# Editing a minibinder against a BadF/BadG/BcrA/BcrD ATPase family protein

The target is a BadF/BadG/BcrA/BcrD ATPase family protein from Nonomuraea.

Target sequence: MRLVLGVDAGGTSSRAALFTVEGSLVRRGHAGGANPGALGLEAAAANLTTAVLEALDGISLSQVSGVVAGLAGNPALCAALTDRVFRDILPVRRERGRDVLPGISVST

Starting binder: MSEELREIADRLLERIAAEHGLSPNGKLLFVMDFDDDEGVPRVIFIFRFESDGREILVFARLTGDLSDVSNYVSFVSEIDE

Predicted complex (target, then binder):
Amino acid sequence: MRLVLGVDAGGTSSRAALFTVEGSLVRRGHAGGANPGALGLEAAAANLTTAVLEALDGISLSQVSGVVAGLAGNPALCAALTDRVFRDILPVRRERGRDVLPGISVST
Amino acid sequence: MSEELREIADRLLERIAAEHGLSPNGKLLFVMDFDDDEGVPRVIFIFRFESDGREILVFARLTGDLSDVSNYVSFVSEIDE
């Protein structure tokens, strides 16, 4: 089963969905906003992590074949946010190794 | 998925394929429409395309007037095998 994680993180909410490459929803996640310019990097990362962990529900990032994420805010801060969550926080908490995560998008 | 969202997705697919230089052989994979807590309609369409033996995802977001597909924001990603 090949899985995709979709993420939409705005100023007031973070939404995540884990679904199959055939389009079947597996699980959703939701948390507060994750604009790092408005909240600061660590608060935004905490909210985004919460939404993503809820969608994953114990599924390892190594089982995810792709991530597509729309993030709100300054591009450099959104890149830092993505690294913080997907390279630093999630792998250390749940993984012995790290996935290569394709596709990081910044949106206004 | 509602018929309105399906029609919107069909119009978006054409624009997205053209914008990213992809064959118009893509299809709608998933719709994220379960959260509209900002008071403004917001829907995320995720499309799947095949190109050169690789699978490509396109994330497309519409906000506000969902019938006006010209205001989308989109991004491209590849799926790992």

All structures and binding outcomes here come from a predictive model, and none has been measured.

## Variant 1: F34Y

F34, on the binder's first strand, packs against target R15 and R28. With tyrosine there, computed binding goes up, and the variant becomes the incumbent, the best design so far. Y34 gives up R28 but keeps R15 and hydrogen-bonds to target D8. Its hydroxyl probably suits this charged patch, although binder M32 and R42 lose some contacts.

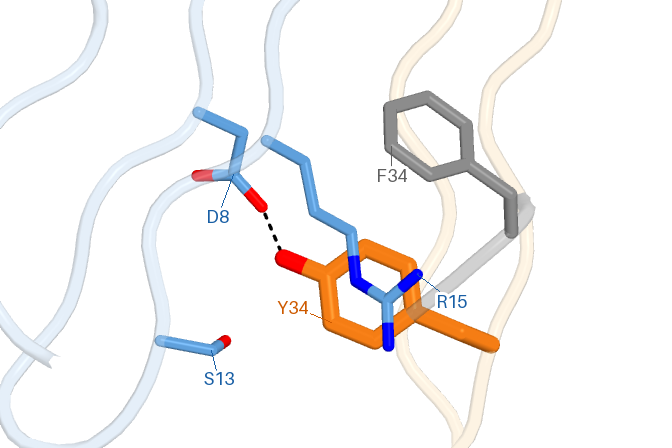
F34Y near target D8, S13 and R15, with the old side chain in gray, the new one in orange and target residues in blue. The close-ups each come from a single predicted structure, whose polar contacts are dashed; only those that persist from model to model count as bonds in the text.

## Variant 2: D37H, S77Q and D80Q

Binder loop residue D37 hydrogen-bonds to target T12, and S77, on the fourth strand, to S105. D80, in the tail, holds target S65, P102 and G103. The variant is a poorer predicted binder and is dropped. Q77 gains contacts along target G103 to S105, but H37 only grazes T12 and Q80 keeps just a backbone bond to S65. The losses may outweigh the gains, though no swap can be singled out.

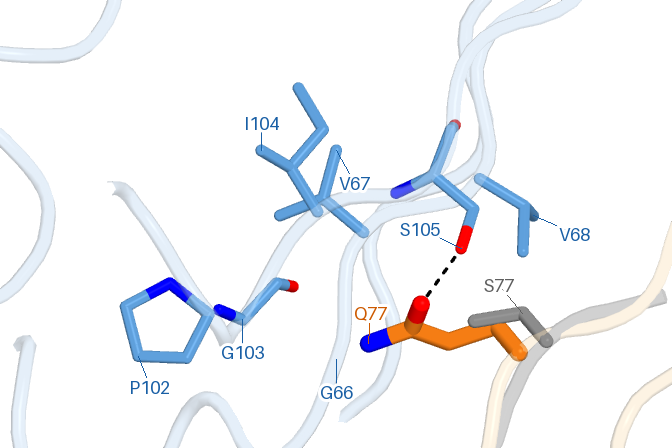
S77Q beside target V68, G103, I104 and S105.

## Variant 3: S77N

Here only binder S77, the partner of target S105, changes. Predicted affinity falls sharply, so the incumbent stays. N77 bonds to the backbone of target V67 instead, while binder I79 and D80 lose contacts with V21 and G103. With these neighbors, the larger amide may unsettle the tail.

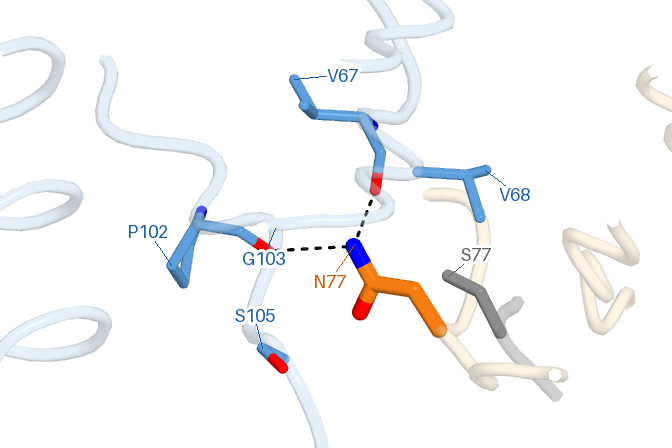
S77N with target V67, G103 and S105.

## Variant 4: V76L

V76, on the binder's fourth strand, only brushes target S105. Computed binding goes down with leucine, and valine stays. L76 is just as peripheral, so the contacts offer no explanation. Valine's greater preference for strands could matter.

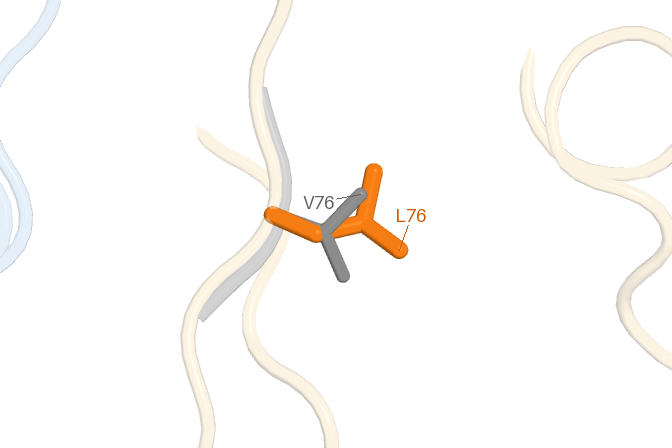
The V76L swap, with no target residue near enough to be drawn.

## Variant 5: R42S, F75W and E81I

R42, on the binder's second strand, forms a salt bridge with target D8. F75, on the fourth, covers target V68, A69 and S105 to S107, and terminal E81 skims R2. This is a much poorer predicted binder and is set aside. The pose shifts, the salt bridge disappears, W75 touches fewer residues and binder Y34 lets go of D8. Both the lost charge and the bulkier ring are plausible causes.

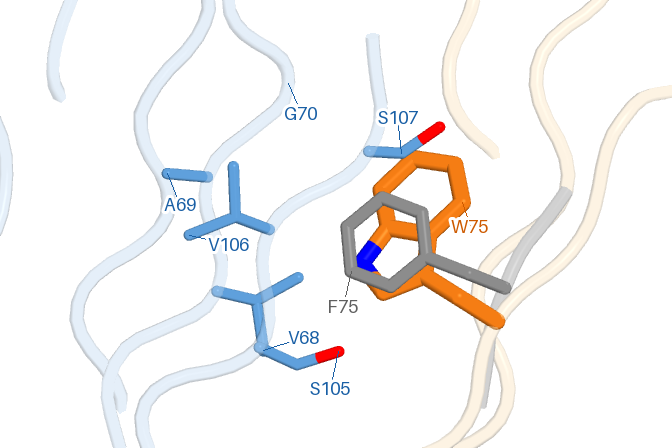
F75W against target V68, A69, S105 and S107.

## Variant 6: F75Y

Binder F75, lying across target V68, A69 and S105 to S107, gains a hydroxyl. Predicted affinity falls, and the swap is not kept. Y75 packs only on target G70 and S107, and binder S77 and D80 lose hydrogen bonds. The polar tip probably moves the ring away from the nonpolar V68.

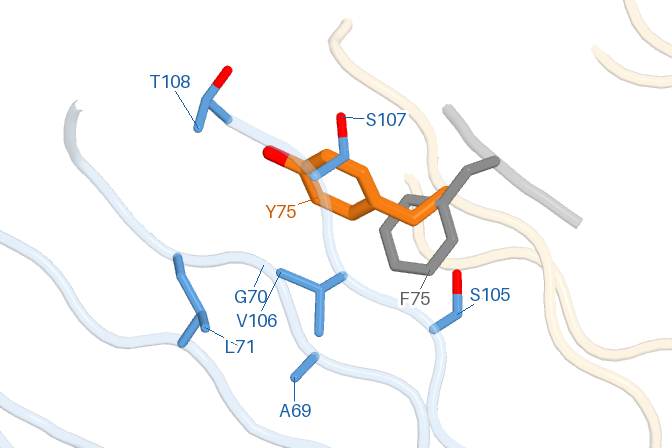
F75Y near target A69, G70, S105 and S107.

## Variant 7: Y34E

Binder Y34 bonds to target D8 and rests on R15. With glutamate, computed binding is essentially unchanged, and the incumbent keeps tyrosine. E34 forms salt bridges with target R15 and R28 in place of the D8 bond. The trade seems even, suggesting that a polar group here can serve either the acid or the arginines.

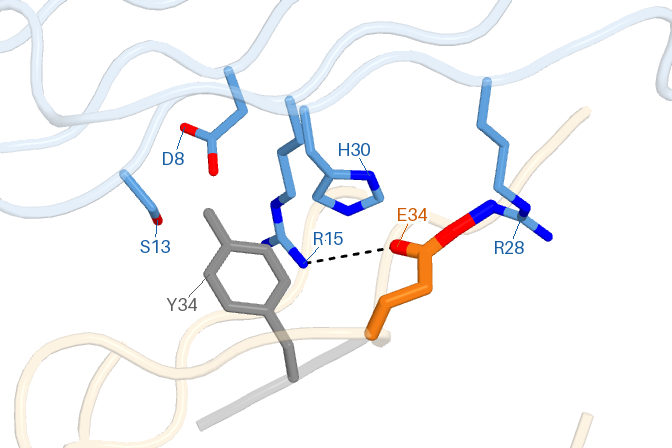
Y34E among target D8, R15 and R28.

## Variant 8: I44K

I44, on the binder's second strand, packs against target D8. Lysine makes computed binding go down steeply and is rejected. The model cannot place this binder with confidence, so no new contacts can be read. Lysine might seem a natural partner for D8, but binder R42 and R61 are already nearby, and more positive charge may be costly to bury.

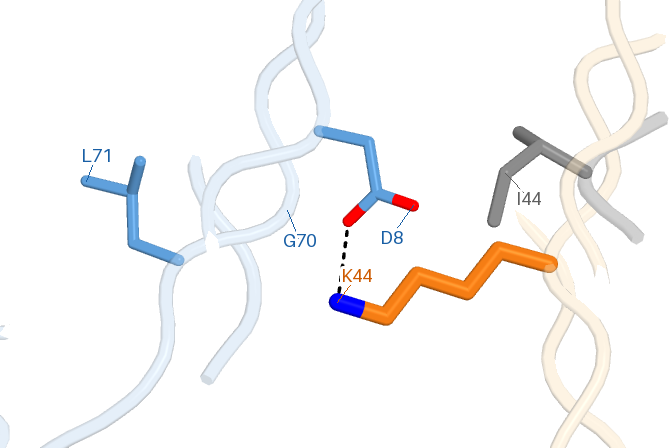
I44K with target D8, G70 and L71.

## Variant 9: L29S

L29, on the binder's first strand, lies against target F19, V21, E22 and G23. Predicted affinity falls a long way with serine, so leucine remains. S29 hydrogen-bonds to the backbone of target V21 and G23, but the packing is gone. Those bonds apparently cannot replace nonpolar cover for F19 and V21.

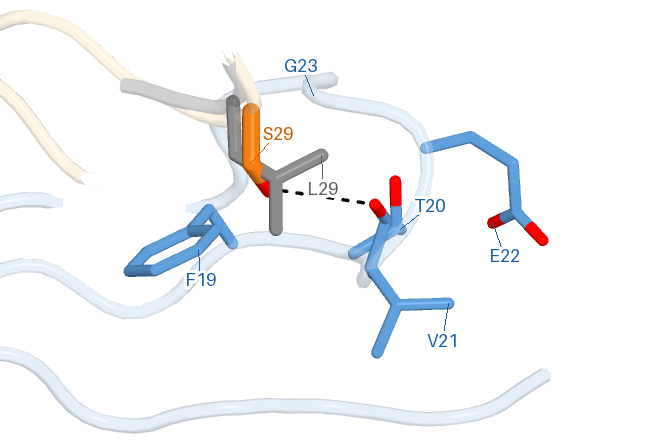
L29S beside target F19, V21, E22 and G23.

## Variant 10: I46M, F59L and R61I

I46, on the binder's second strand, contacts target F19. On the third, F59 covers V68 and G70, and R61 is only loosely near D8 in the incumbent. The result is a far poorer predicted binder, and it is discarded. M46 adds target V68, but L59 no longer reaches G70, and I61 offers D8 no charge. Losing the flat ring over glycine may contribute, though the swaps cannot be separated.

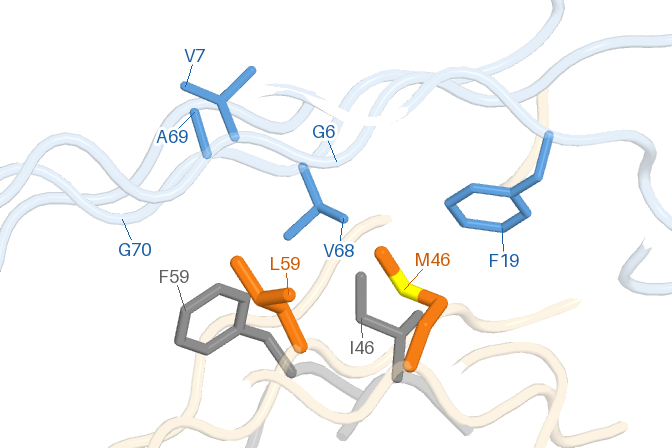
F59L and I46M with target F19, V68 and G70.

## Variant 11: E81N

The binder's last residue, E81, makes only glancing contact with target R2. With asparagine, predicted affinity rises, and this variant becomes the incumbent. N81 is equally distant from R2 and nothing else visibly changes, so the contacts leave the gain unexplained.

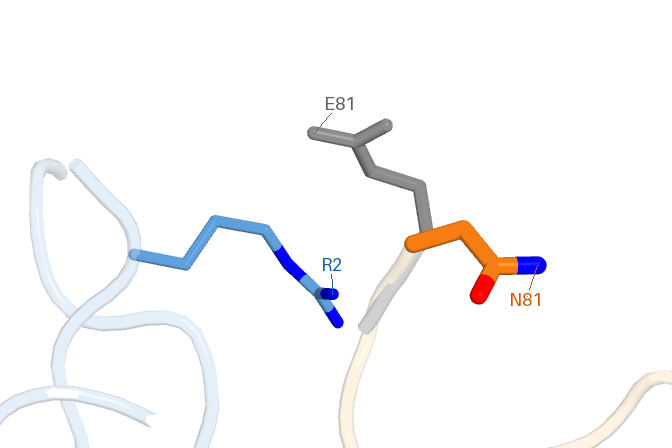
E81N near target R2.

## Variant 12: Y34F, I44F and D80E

Binder Y34 hydrogen-bonds to target D8, I44 packs on D8, and D80 holds S65, P102 and G103. Computed binding goes down markedly, and none of the swaps is kept. F34 touches D8 without bonding, F44 turns to target V68, and E80 retains only a backbone bond to S65. Variant 1 suggests that losing the hydroxyl is part of the cost.

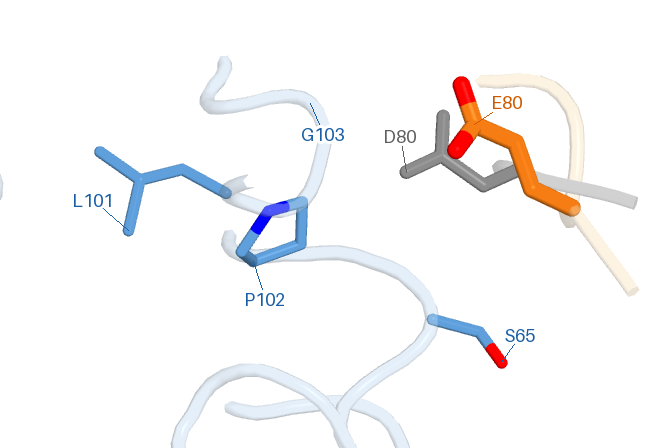
D80E beside target S65, P102 and G103.

## Variant 13: I46Y, F75L and S77N

Binder I46 touches target F19, F75 spans V68, A69 and S105 to S107, and S77 bonds to S105. The variant is a better predicted binder, and all three swaps pass into the incumbent. Y46 packs on target G6, F19 and V68 and bonds to the backbone of V7. L75 keeps all the old contacts except A69, and N77 bonds to the backbone of V67 and G103.

S77N alone fared badly in variant 3, so either its new neighbors accommodate it or their gains outweigh its cost. The wider reach of Y46 is a plausible benefit, but it is not tested separately.

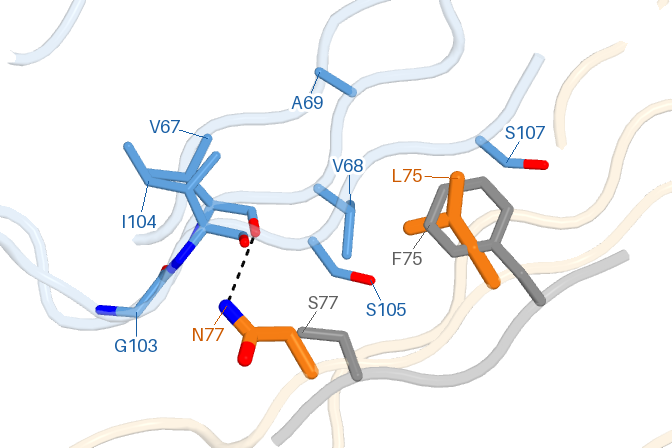
F75L and S77N with target V67, V68, G103, S105 and S107.

## Variant 14: L29I, I44L and E78Y

Binder L29 covers target F19 and V21 to G23, I44 meets D8, and E78, on the fourth strand, skims S65 and G66. Predicted affinity falls heavily, leaving the incumbent in place. I29 loses G23, L44 still meets D8, and Y78 gains nothing. Binder Y46 loses its bond to target V7, and M32 leaves A16 and A17, so small shape changes may disturb the wider fit.

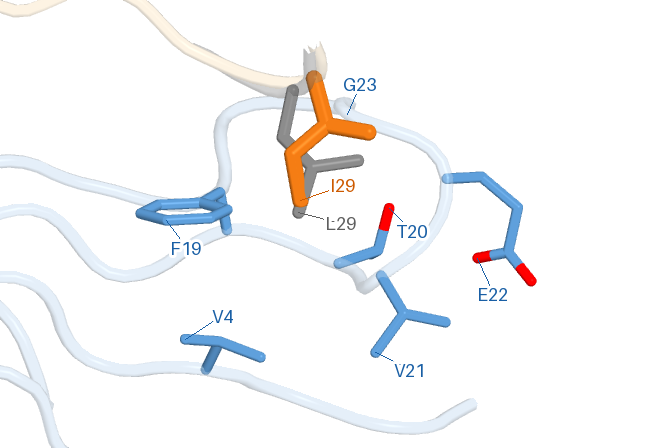
L29I against target F19, V21, E22 and G23.

## Variant 15: L29Y, I44L and L75M

Binder L29 sits on target F19 and V21 to G23, I44 on D8, and L75 on V68 and S105 to S107. This is a much poorer predicted binder and goes no further. No reliable arrangement of the complex emerges. I44L also appears in variant 14, but never alone, so its role is uncertain.

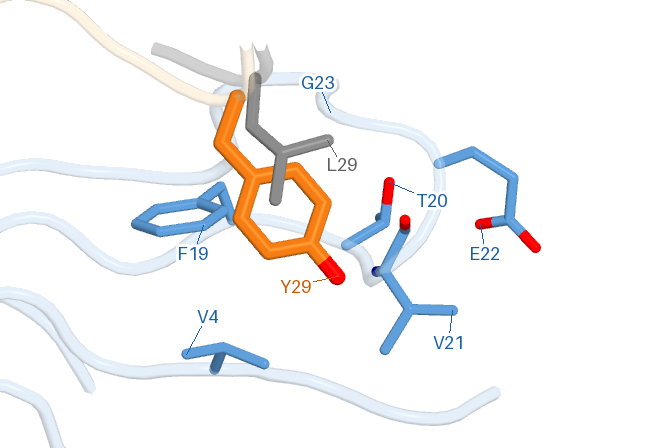
L29Y with target F19, V21, E22 and G23.

## Variant 16: Y34F, Y46L and E55P

Binder Y34 and Y46 hydrogen-bond to target D8 and V7, and E55, on the third strand, pairs with R2. Computed binding goes down drastically, and the incumbent stands. The modelled placement is too uncertain to give contacts. The swaps remove both hydroxyls and a charge, and proline may also distort the strand.

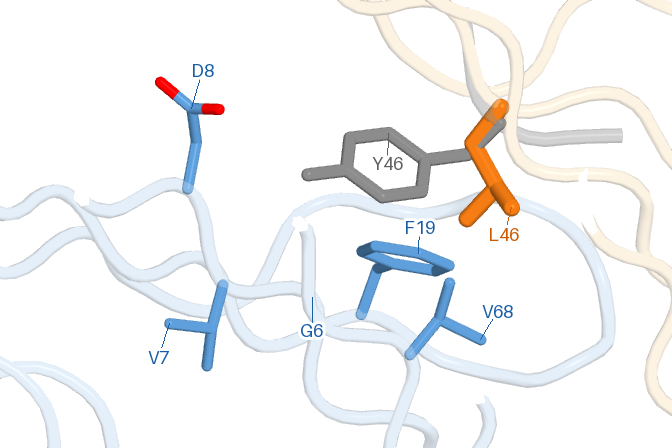
Y46L near target G6, V7, F19 and V68.

## Variant 17: L29S

Binder L29, still packed on target F19 and V21 to G23, is swapped for serine in the current incumbent. Predicted affinity falls steeply, and leucine is retained. S29 bonds to the backbone of target V21 without packing, and binder Y46 loses its V7 bond. The agreement with variant 9 suggests that this site needs nonpolar bulk.

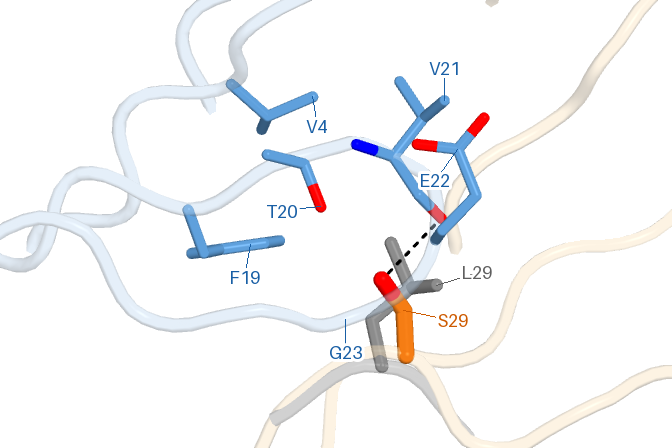
L29S next to target F19, V21 and G23.

## Variant 18: I44V, E55V and L75F

Binder I44 packs on target D8, E55 forms a salt bridge with R2, and L75 lies on V68 and S105 to S107. The variant is a far poorer predicted binder and is not adopted. V44 still touches D8 and F75 regains A69, but the salt bridge is lost, as is binder N77's bond to target G103. The missing charge, or crowding between F75 and N77, could be responsible.

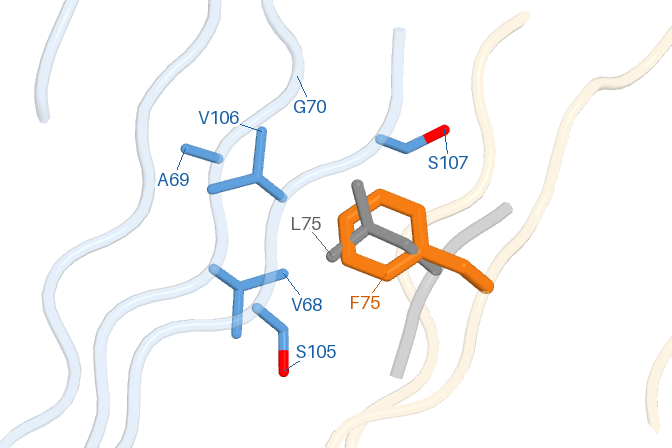
L75F against target V68, A69, S105 and S107.

## The final design

The best design is variant 13, which carries F34Y, I46Y, F75L, S77N and E81N. Its predicted affinity is far above that of the starting binder, and its interface is modelled with confidence.

Final binder: MSEELREIADRLLERIAAEHGLSPNGKLLFVMDYDDDEGVPRVIFYFRFESDGREILVFARLTGDLSDVSNYVSLVNEIDN

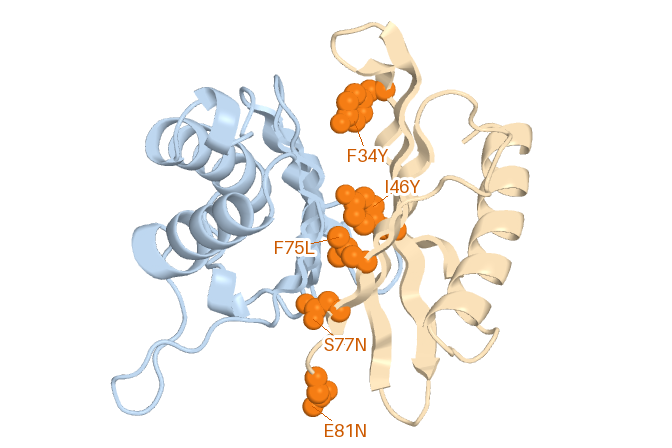
The whole final complex, with the target in pale blue, the binder in pale orange and side chains that differ from the start as orange spheres.

## What this target wants from a binder

The predictions favor nonpolar side chains laid across the target's strands. Binder L29 covers target F19 and V21, with F30 and M32 nearby on A17, while L57, F59 and L75 gather on V68. Y46 links the two patches and bonds to the target backbone.

Around target D8 and R15, they favor a polar partner at binder position 34, where tyrosine and glutamate do about equally well, alongside nonpolar I44. The best design also keeps salt bridges from binder R42 and R61 to D8 and from E55 to R2, though none is tested alone.

At the binder's far end, the predictions favor V76, N81 and the combination of L75 and N77 with Y46, and the best design retains D80 against target S65. They argue against serine at 29, lysine at 44, tyrosine at 75, leucine at 76 and asparagine at 77 on its own. An added hydrogen bond is not expected to help when it costs close packing.